The target is a DNA-binding response regulator from the Bacillus cereus group.

Target sequence: MKRSILIIEDDLDVQEYIKEILILKHYQVDAANDGVEGIIQFQKQQYDLVLLDIDLPNLDGYNICKVIRSQSNVPIIMVTALNSENDELKAFQVGIDDYIVKPFSFEILLKRVEAVLRRVNTNLPYKLIQFEEISLNPDSFVVYINGEKKKLTTKEFEMLYIFLKNPGRVLSREFLLNEVWGLDYYGDSRVIDAYVKKLRKKLNIPYIKTVTGIGYKIDSASEV

Starting nanobody, numbered sequentially like the target: QVQLVESGGGLVQAGGSLRLSCAASGNLLSINLVGWYRQTPGSQRELVATILLRRSSSAGNTNYVDSVKGRFTISGDNAKNTVYLQMSSLKPEDTAVYYCNLFDIDDNSPEPYNYWGQGTQVTVSS

Predicted starting complex, target first:
């Protein structure tokens, strides 16, 4: 079954460029020319990914992301000409999964899309990972707490997976950033703090622990 | 906390007109995306029209689904915190419960609020 992608972009040349690349790679692609049209289209069907320009007429990409996040944990990649540290921090605060700066190459676009849509089972045969009341299925991107399914965004899931693969080990913010966002993400490592906060809140578990000045770990023990 | 109240529904003959109102109580944020939706028994709610309002502007960007273009008009009154749906040339297939949806958005806050009204019945007799 094809993965479906929604592009929200008002520059028709950029929109067509992205659409043609993704169709060539066998994605199903819909496009919207402004943010309200994008929200309407998003509500009509489920998408596996949203590519979202920040600089849109009428309703900007930050506000579109807020609206989508109020309804869904779908992966969102922002595509923008803006590249300051403040712009990036603002974007992660509204809940994006990745950030691409224009102009971008064909290869960068595809790498980011594939990374966000990655199913863990395509690389390795995987077993259910269990830790206390947490059960994580890396093949299906599903997490259960005491048997109850929990909805996580792709980045939240990937961060939890990295923790569960390294139980008891202190993971630095830079390590987590590299493992979850990859080496060509130039963002602020403080995004890790925001995602740890989201994980703690969504899962309501006490196991993700802060090691002050060093990073984070997942551990069942009461030790620091 | 915002509450939405729809009004203006009722029974009308085909070809007639109704004006629905969606009044918001409480303090609204700077950006309001308002949609009218309708639902018949056994179906999912379907979009009818949207309006994007900014507190700093009286004019709003509007969108309509094809089945109502030219017959329905969505408009807003920021002073009254009210959005209207003027329905003309009504057809029996417009019979539904009409719901108002509001996304209340602030440029400076990461969290929007989403509100739904309780709905108002529109019945178009042939």
């Amino acid at each position: 079954m094809k993965r479906s992608i929604l592009i929200i972009e008002d520059d028709l040349d950029v929109q067509e460029y992205i659409k043609e690349i993704l169709i060539l790679k066998h994605y199903q692609v819909d496009a919207a020319n402004d943010g309200v049209e994008g929200i309407i289209q998003f509500q009509k069907q489920q998408y596996d990914l949203v590519l979202l320009d920040i600089d849109l007429p009428n309703l900007d990409g930050y506000n579109i992301c807020k609206v989508i996040r109020s309804q869904s944990n779908v992966p969102i990649i922002m595509v923008t000409a803006l590249n300051s540290e403040n712009d990036e921090l603002k974007a992660f605060q509204v809940g994006i999964d990745d950030y691409i700066v224009k102009p971008f190459s064909f290869e960068i676009l595809l790498k980011r899309v594939e990374a966000v849509l990655r199913r863990v089972n395509t690389n390795l045969p995987y077993k259910l990972i269990q830790f206390e009341e947490i059960s994580l299925n890396p093949d299906s991107f599903v997490v259960y707490i005491n048997g109850e399914k929990k909805k996580l965004t792709t980045k939240e899931f990937e961060m939890l997976y990295i923790f569960l693969k390294n139980p008891g080990r202190v993971l630095s913010r830079e390590f987590l950033l590299n493992e979850v966002w990859g080496l060509d993400y130039y963002g602020d490592s403080r995004v890790i703090d925001a995602y740890v906060k989201k994980l703690r809140k969504k899962l309501n578990i006490p196991y993700i622990k802060t090691v002050t000045g060093i990073g984070y770990k997942i551990d069942s023990a009461s030790e620091v | 906390q915002v509450q939405l109240v729809e009004s203006g529904g009722g029974l009308v003959q085909a070809g007639g007109s109704l004006r629905l109102s969606c009044a918001a109580s409480g303090n609204l944020l700077s950006i309001n995306l308002v949609g009218w939706y309708r639902q018949t028994p056994g179906s999912q709610r379907e979009l009818v029209a949207t309006i994007l309002l900014r507190r700093s502007s009286s004019a709003g960007n509007t969108n309509y689904v094809d089945s109502v273009k030219g017959r329905f008009t969505i408009s807003g009154d920021n002073a009254k915190n009210t959005v209207y749906l003027q329905m003309s040339s009504l057809k029996p297939e417009d019979t539904a419960v009409y719901y108002c949806n509001l996304f209340d958005i602030d440029d400076n806050s990461p969290e929007p609020y989403n509100y739904w009204g309780q709905g108002t019945q529109v019945t178009v007799s042939s």

All structures and binding effects here are computed estimates that only experiments could confirm.

## Candidate 1: Position 107

Asp107→Pro in the binder's CDR3 makes binding much less likely, by the model. Asp107 hydrogen-bonds to target Asn63 and, through its backbone, to target Lys66. With proline, the model finds no reliable placement for the nanobody. Proline lacks both a polar side chain and a backbone NH, so lost hydrogen bonding is a plausible cause.

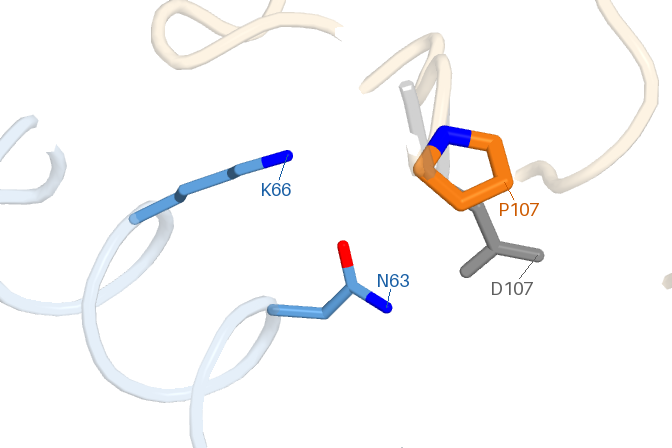
Asp107→Pro beside target Asn63 and Lys66, with the old side chain gray, the new one orange and target residues blue. These views use one predicted model apiece and draw its polar contacts as dashes; the discussion ignores those that don't recur across predictions.

## Candidate 2: Position 105

With Ile105→Tyr, the starting design becomes far less likely to bind in the model. Ile105 rests against target Asn63 and Val67, whereas the tyrosine variant has no dependable binding arrangement. A long ring with a polar tip may fit poorly where a branched aliphatic group sits.

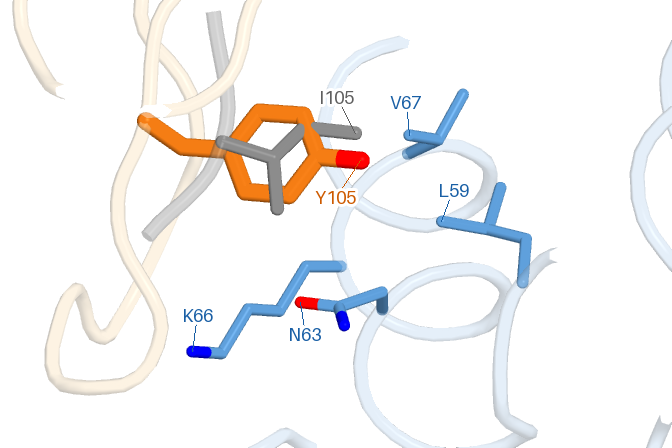
Ile105→Tyr with target Leu59, Asn63, Lys66 and Val67.

## Candidate 3: Charge at 107

Asp107→Lys sharply lowers the predicted likelihood of binding. The binder's aspartate lies near target Asp60, so a positive charge might seem helpful, yet the model cannot settle on a complex. As with proline, losing the short side chain that hydrogen-bonds to target Asn63 may matter more than relieving repulsion.

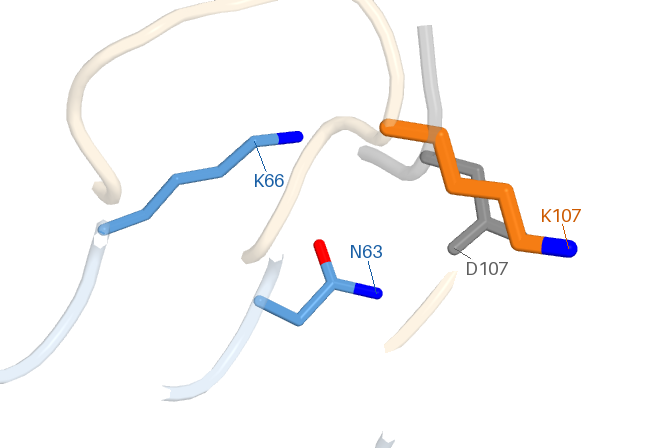
Asp107→Lys laid onto the earlier design's pose, beside target Asn63 and Lys66.

## Candidate 4: CDR2 and CDR3 together

Thr50→Leu + Leu52→Gly + Ser109→Thr + Pro112→Ala gives a nanobody that the model finds more likely to bind. In CDR2, Thr50 touches only target Ile40, while leucine reaches Val36, Ile39 and Ile40, a hydrophobic patch on a helix. Gly52 gives up leucine's packing against target Val36, Asn58 and Leu59 but makes a backbone hydrogen bond to Asn58.

In CDR3, Thr109 keeps serine's backbone bond to target Lys66, and Ala112 adds target Val67 to proline's contact with Lys66. Better hydrophobic coverage may explain the gain, though no single change can be credited. All four carry forward into the best design so far.

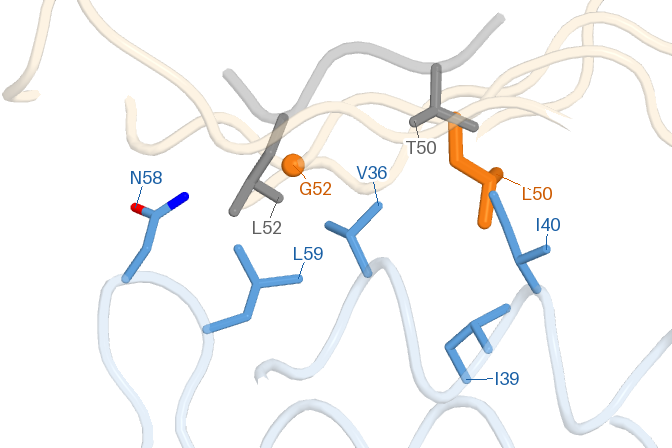
Leu52→Gly and Thr50→Leu with target Val36, Ile39, Ile40, Asn58 and Leu59.

## Candidate 5: Positions 50 and 112

After Leu50→Thr + Ala112→Val, binding is much less likely than for the best design so far, by the model. Leu50 covers the target's hydrophobic patch and Ala112 meets target Lys66 and Val67, but the variant cannot be placed with confidence. Threonine may cover too little, or branched valine may crowd the helix; the pair does not separate these explanations.

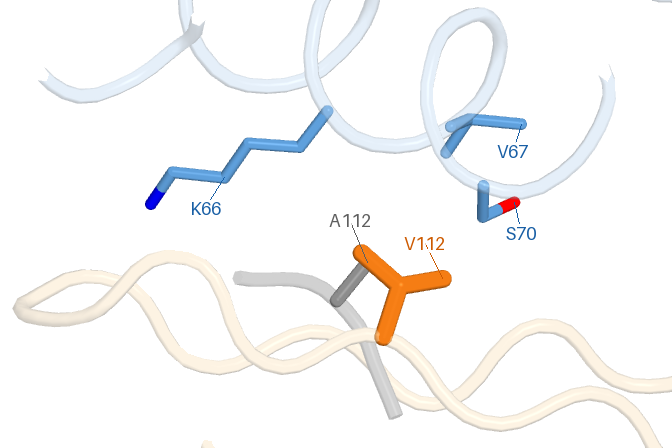
Ala112→Val beside target Lys66, Val67 and Ser70.

## Candidate 6: Position 52

Gly52→Leu makes the design more likely to bind, according to the model. Glycine's backbone bond to target Asn58 gives way to side-chain contact with Val36, Asn58 and Leu59. Binder Ile105 regains target Asn63, while binder Ile31 and Leu33 lose target Leu59.

Filling the space between the target's helix and loop appears to be worth more than the hydrogen bond, suggesting that Candidate 4 gained despite its glycine. Leu52 stays in the best design so far.

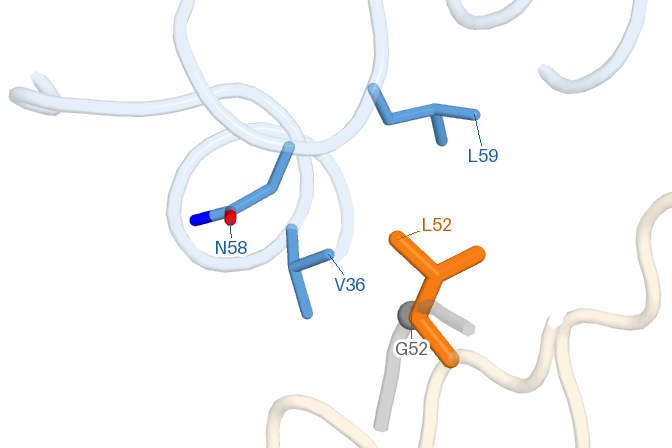
Gly52→Leu with target Val36, Asn58 and Leu59.

## Candidate 7: Tyrosine and arginine

The model rates Leu50→Tyr + Ala112→Arg far less likely to bind. In the best design so far, Leu50 touches target Ile40 and Ala112 touches target Lys66. Tyrosine adds Val36, and arginine adds Arg69 and Ser70, so more contact alone is no guarantee. Arg112 brings positive charge beside the target's Lys66 and Arg69, making repulsion a reasonable but unproven explanation.

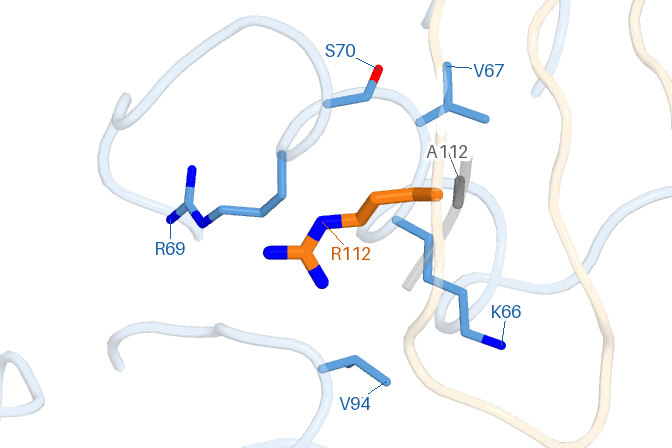
Ala112→Arg with target Lys66, Val67, Arg69, Ser70 and Val94.

## Candidate 8: Hydrophobic shapes

Leu52→Ile + Phe103→Met leaves the nanobody less likely to bind, by the model. Isoleucine retains leucine's contacts with target Val36, Asn58 and Leu59. In CDR3, Phe103 lies against target Val67 and Gln71; methionine keeps Val67 but trades Gln71 for Ser70. A flexible chain may cover this helix less well than a flat ring, although isoleucine's different branching could also contribute.

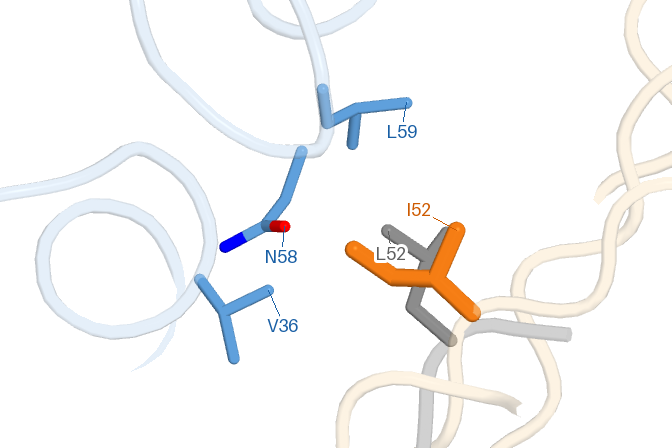
Leu52→Ile with target Val36, Asn58 and Leu59.

## Candidate 9: Tyrosines at 52 and 106

For Leu52→Tyr + Asp106→Tyr, the modelled chance of binding falls steeply. Tyr52 keeps target Asn58 and Leu59 but loses Val36. Tyr106 makes no lasting contact, whereas Asp106 bonds through its backbone to target Lys66.

The nanobody also shifts, gaining some contacts but losing the bond from binder Arg54 to target Asn58 and the packing of binder Phe103 against target Gln71. Either bulky ring could be displacing it.

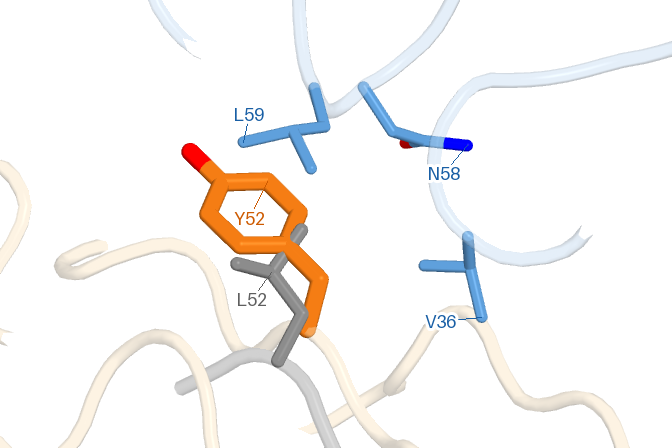
Leu52→Tyr with target Val36, Asn58 and Leu59.

## Candidate 10: Positions 105 and 110

Ile105→Tyr + Pro110→Lys is much less likely to bind in the model's estimate. Ile105 nestles against target Asn63 and Val67, and Pro110 only grazes target Lys66, Gln93 and Val94. No trustworthy complex emerges after the changes. Tyr105 alone had the same effect on the starting design, so it may suffice here, leaving lysine's role unclear.

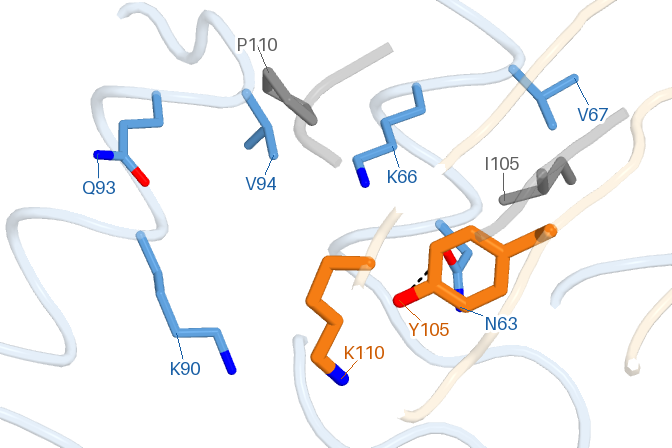
Ile105→Tyr and Pro110→Lys with target Asn63, Lys66, Val67, Lys90, Gln93 and Val94.

## Candidate 11: CDR1 and CDR2

With Ile31→Tyr + Arg54→Asn, predicted binding becomes far less likely. Ile31 in CDR1 brushes target Leu59 and Asn63, and tyrosine makes similarly faint contact with Asn58 and Asn63. Arg54 hydrogen-bonds to the backbone of target Asn58, while the shorter asparagine finds no steady partner. Lost reach is a plausible cause, though the tyrosine may share responsibility.

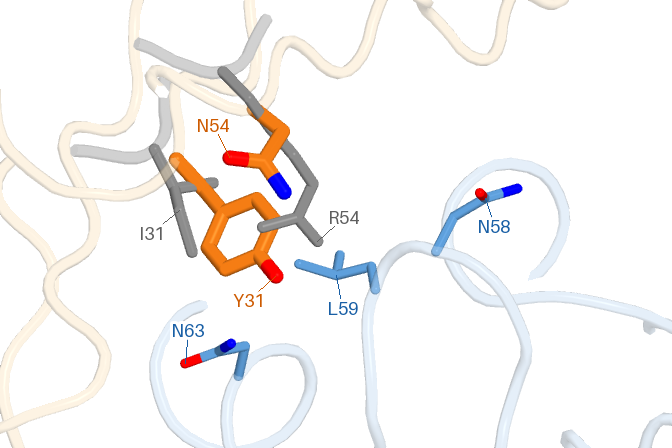
Ile31→Tyr and Arg54→Asn with target Asn58, Leu59 and Asn63.

## Candidate 12: Positions 50 and 111

Leu50→Tyr + Glu111→Gln is more likely to bind than the best design so far, by the model. Where leucine touches target Ile40, tyrosine covers Val36 and Ile40 and hydrogen-bonds to Glu37. Its ring suits the hydrophobic patch, and its hydroxyl suits the neighbouring acid. Gln111, like glutamate, only skims target Lys66.

The binder's framework Asn63 also gains a bond to target Glu37, binder Ile31 settles against target Leu59, and binder Phe103 reaches target Ile39. The contacts point toward Tyr50, but removing the charge at 111 may help too. This result also makes Arg112 the likelier liability in Candidate 7. Both changes carry forward.

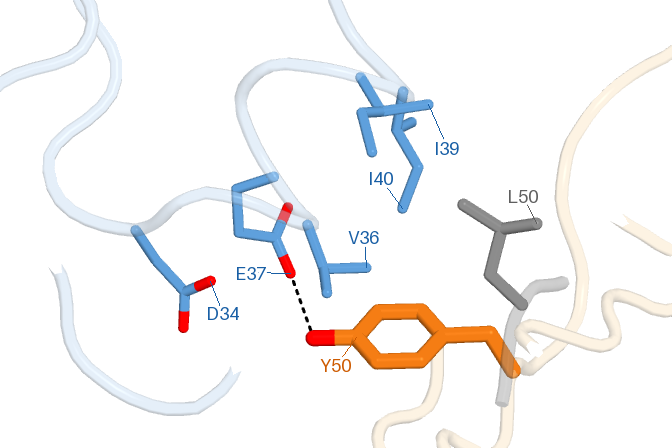
Leu50→Tyr with target Asp34, Val36, Glu37, Ile39 and Ile40.

## Candidate 13: Size at 105

Ile105→Ala makes binding far less likely, the model predicts. Isoleucine now spans target Leu59, Asn63 and Val67, and trimming it to a methyl group leaves the nanobody's placement uncertain. Taken with the tyrosine variants, this suggests a site that needs filling by a side chain of the right size and shape.

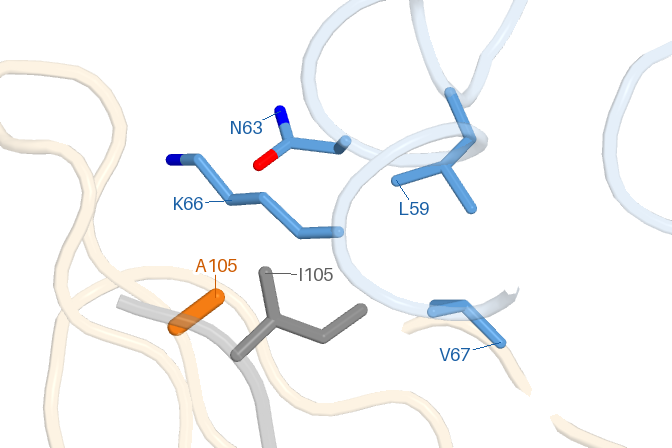
Ile105→Ala with target Leu59, Asn63, Lys66 and Val67.

## Candidate 14: Across the CDRs

By the model, Ile31→Thr + Leu33→Phe + Leu52→Phe + Ile105→His is much less likely to bind. Beforehand, Ile31 meets target Leu59, Leu33 meets Val36 and Ile39, Leu52 meets Asn58 and Leu59, and Ile105 meets Leu59, Asn63 and Val67. Replacing these aliphatic groups with polar or aromatic ones yields no convincing complex. His105 is a suspect given the other substitutions there, but individual effects are unresolved.

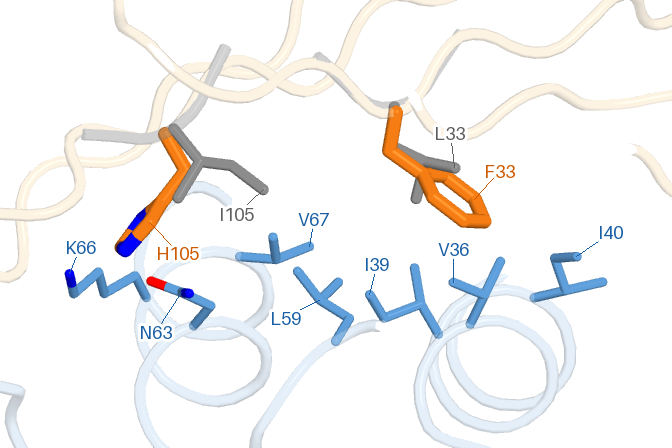
Ile105→His and Leu33→Phe laid onto the earlier design's pose, with target Val36, Ile39, Ile40, Leu59, Asn63, Lys66 and Val67.

## What the predictions favor

The best design overall is Candidate 12, which carries Thr50→Tyr + Ser109→Thr + Glu111→Gln + Pro112→Ala relative to the start. By the model, it is far more likely to bind than the starting nanobody, and its interface is confidently predicted.

Final sequence: QVQLVESGGGLVQAGGSLRLSCAASGNLLSINLVGWYRQTPGSQRELVAYILLRRSSSAGNTNYVDSVKGRFTISGDNAKNTVYLQMSSLKPEDTAVYYCNLFDIDDNTPQAYNYWGQGTQVTVSS

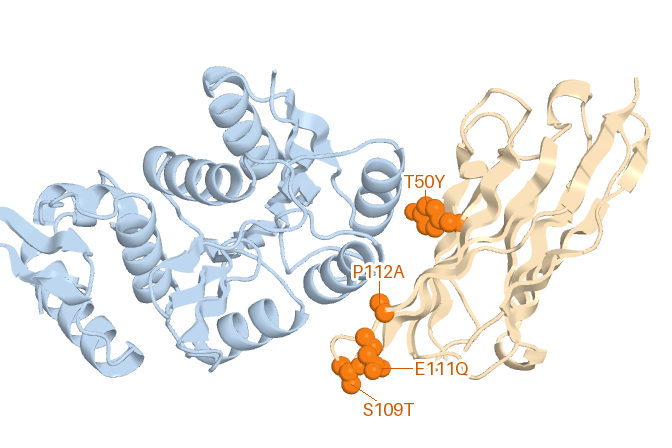
The final complex, with the target pale blue, the binder pale orange and side chains that differ from the start as orange spheres.

The predictions favor close-fitting hydrophobic cover of the target's Val36, Ile39, Ile40, Leu59 and Val67. Binder Ile105 and Leu52 have the most direct support, with Ile31, Leu33 and Leu47 supplying further aliphatic contact. Rings suit binder position 103, against target Val67 and Gln71, and position 50, where tyrosine also bonds to target Glu37.

Polar contacts complete the favored interface. Binder Asp107 bonds to target Asn63, Arg54 reaches the backbone of target Asn58, and Tyr37 bonds to target Gln43. The backbone at binder positions 106, 107 and 109 holds target Lys66, with a small Ala112 alongside.

The clearest things to avoid are tyrosine or alanine at binder position 105, proline or lysine at 107, and glycine at 52. Evidence from combined changes also argues, less firmly, against rings at 52 or 106, a shorter side chain at 54, methionine at 103, and valine or arginine at 112.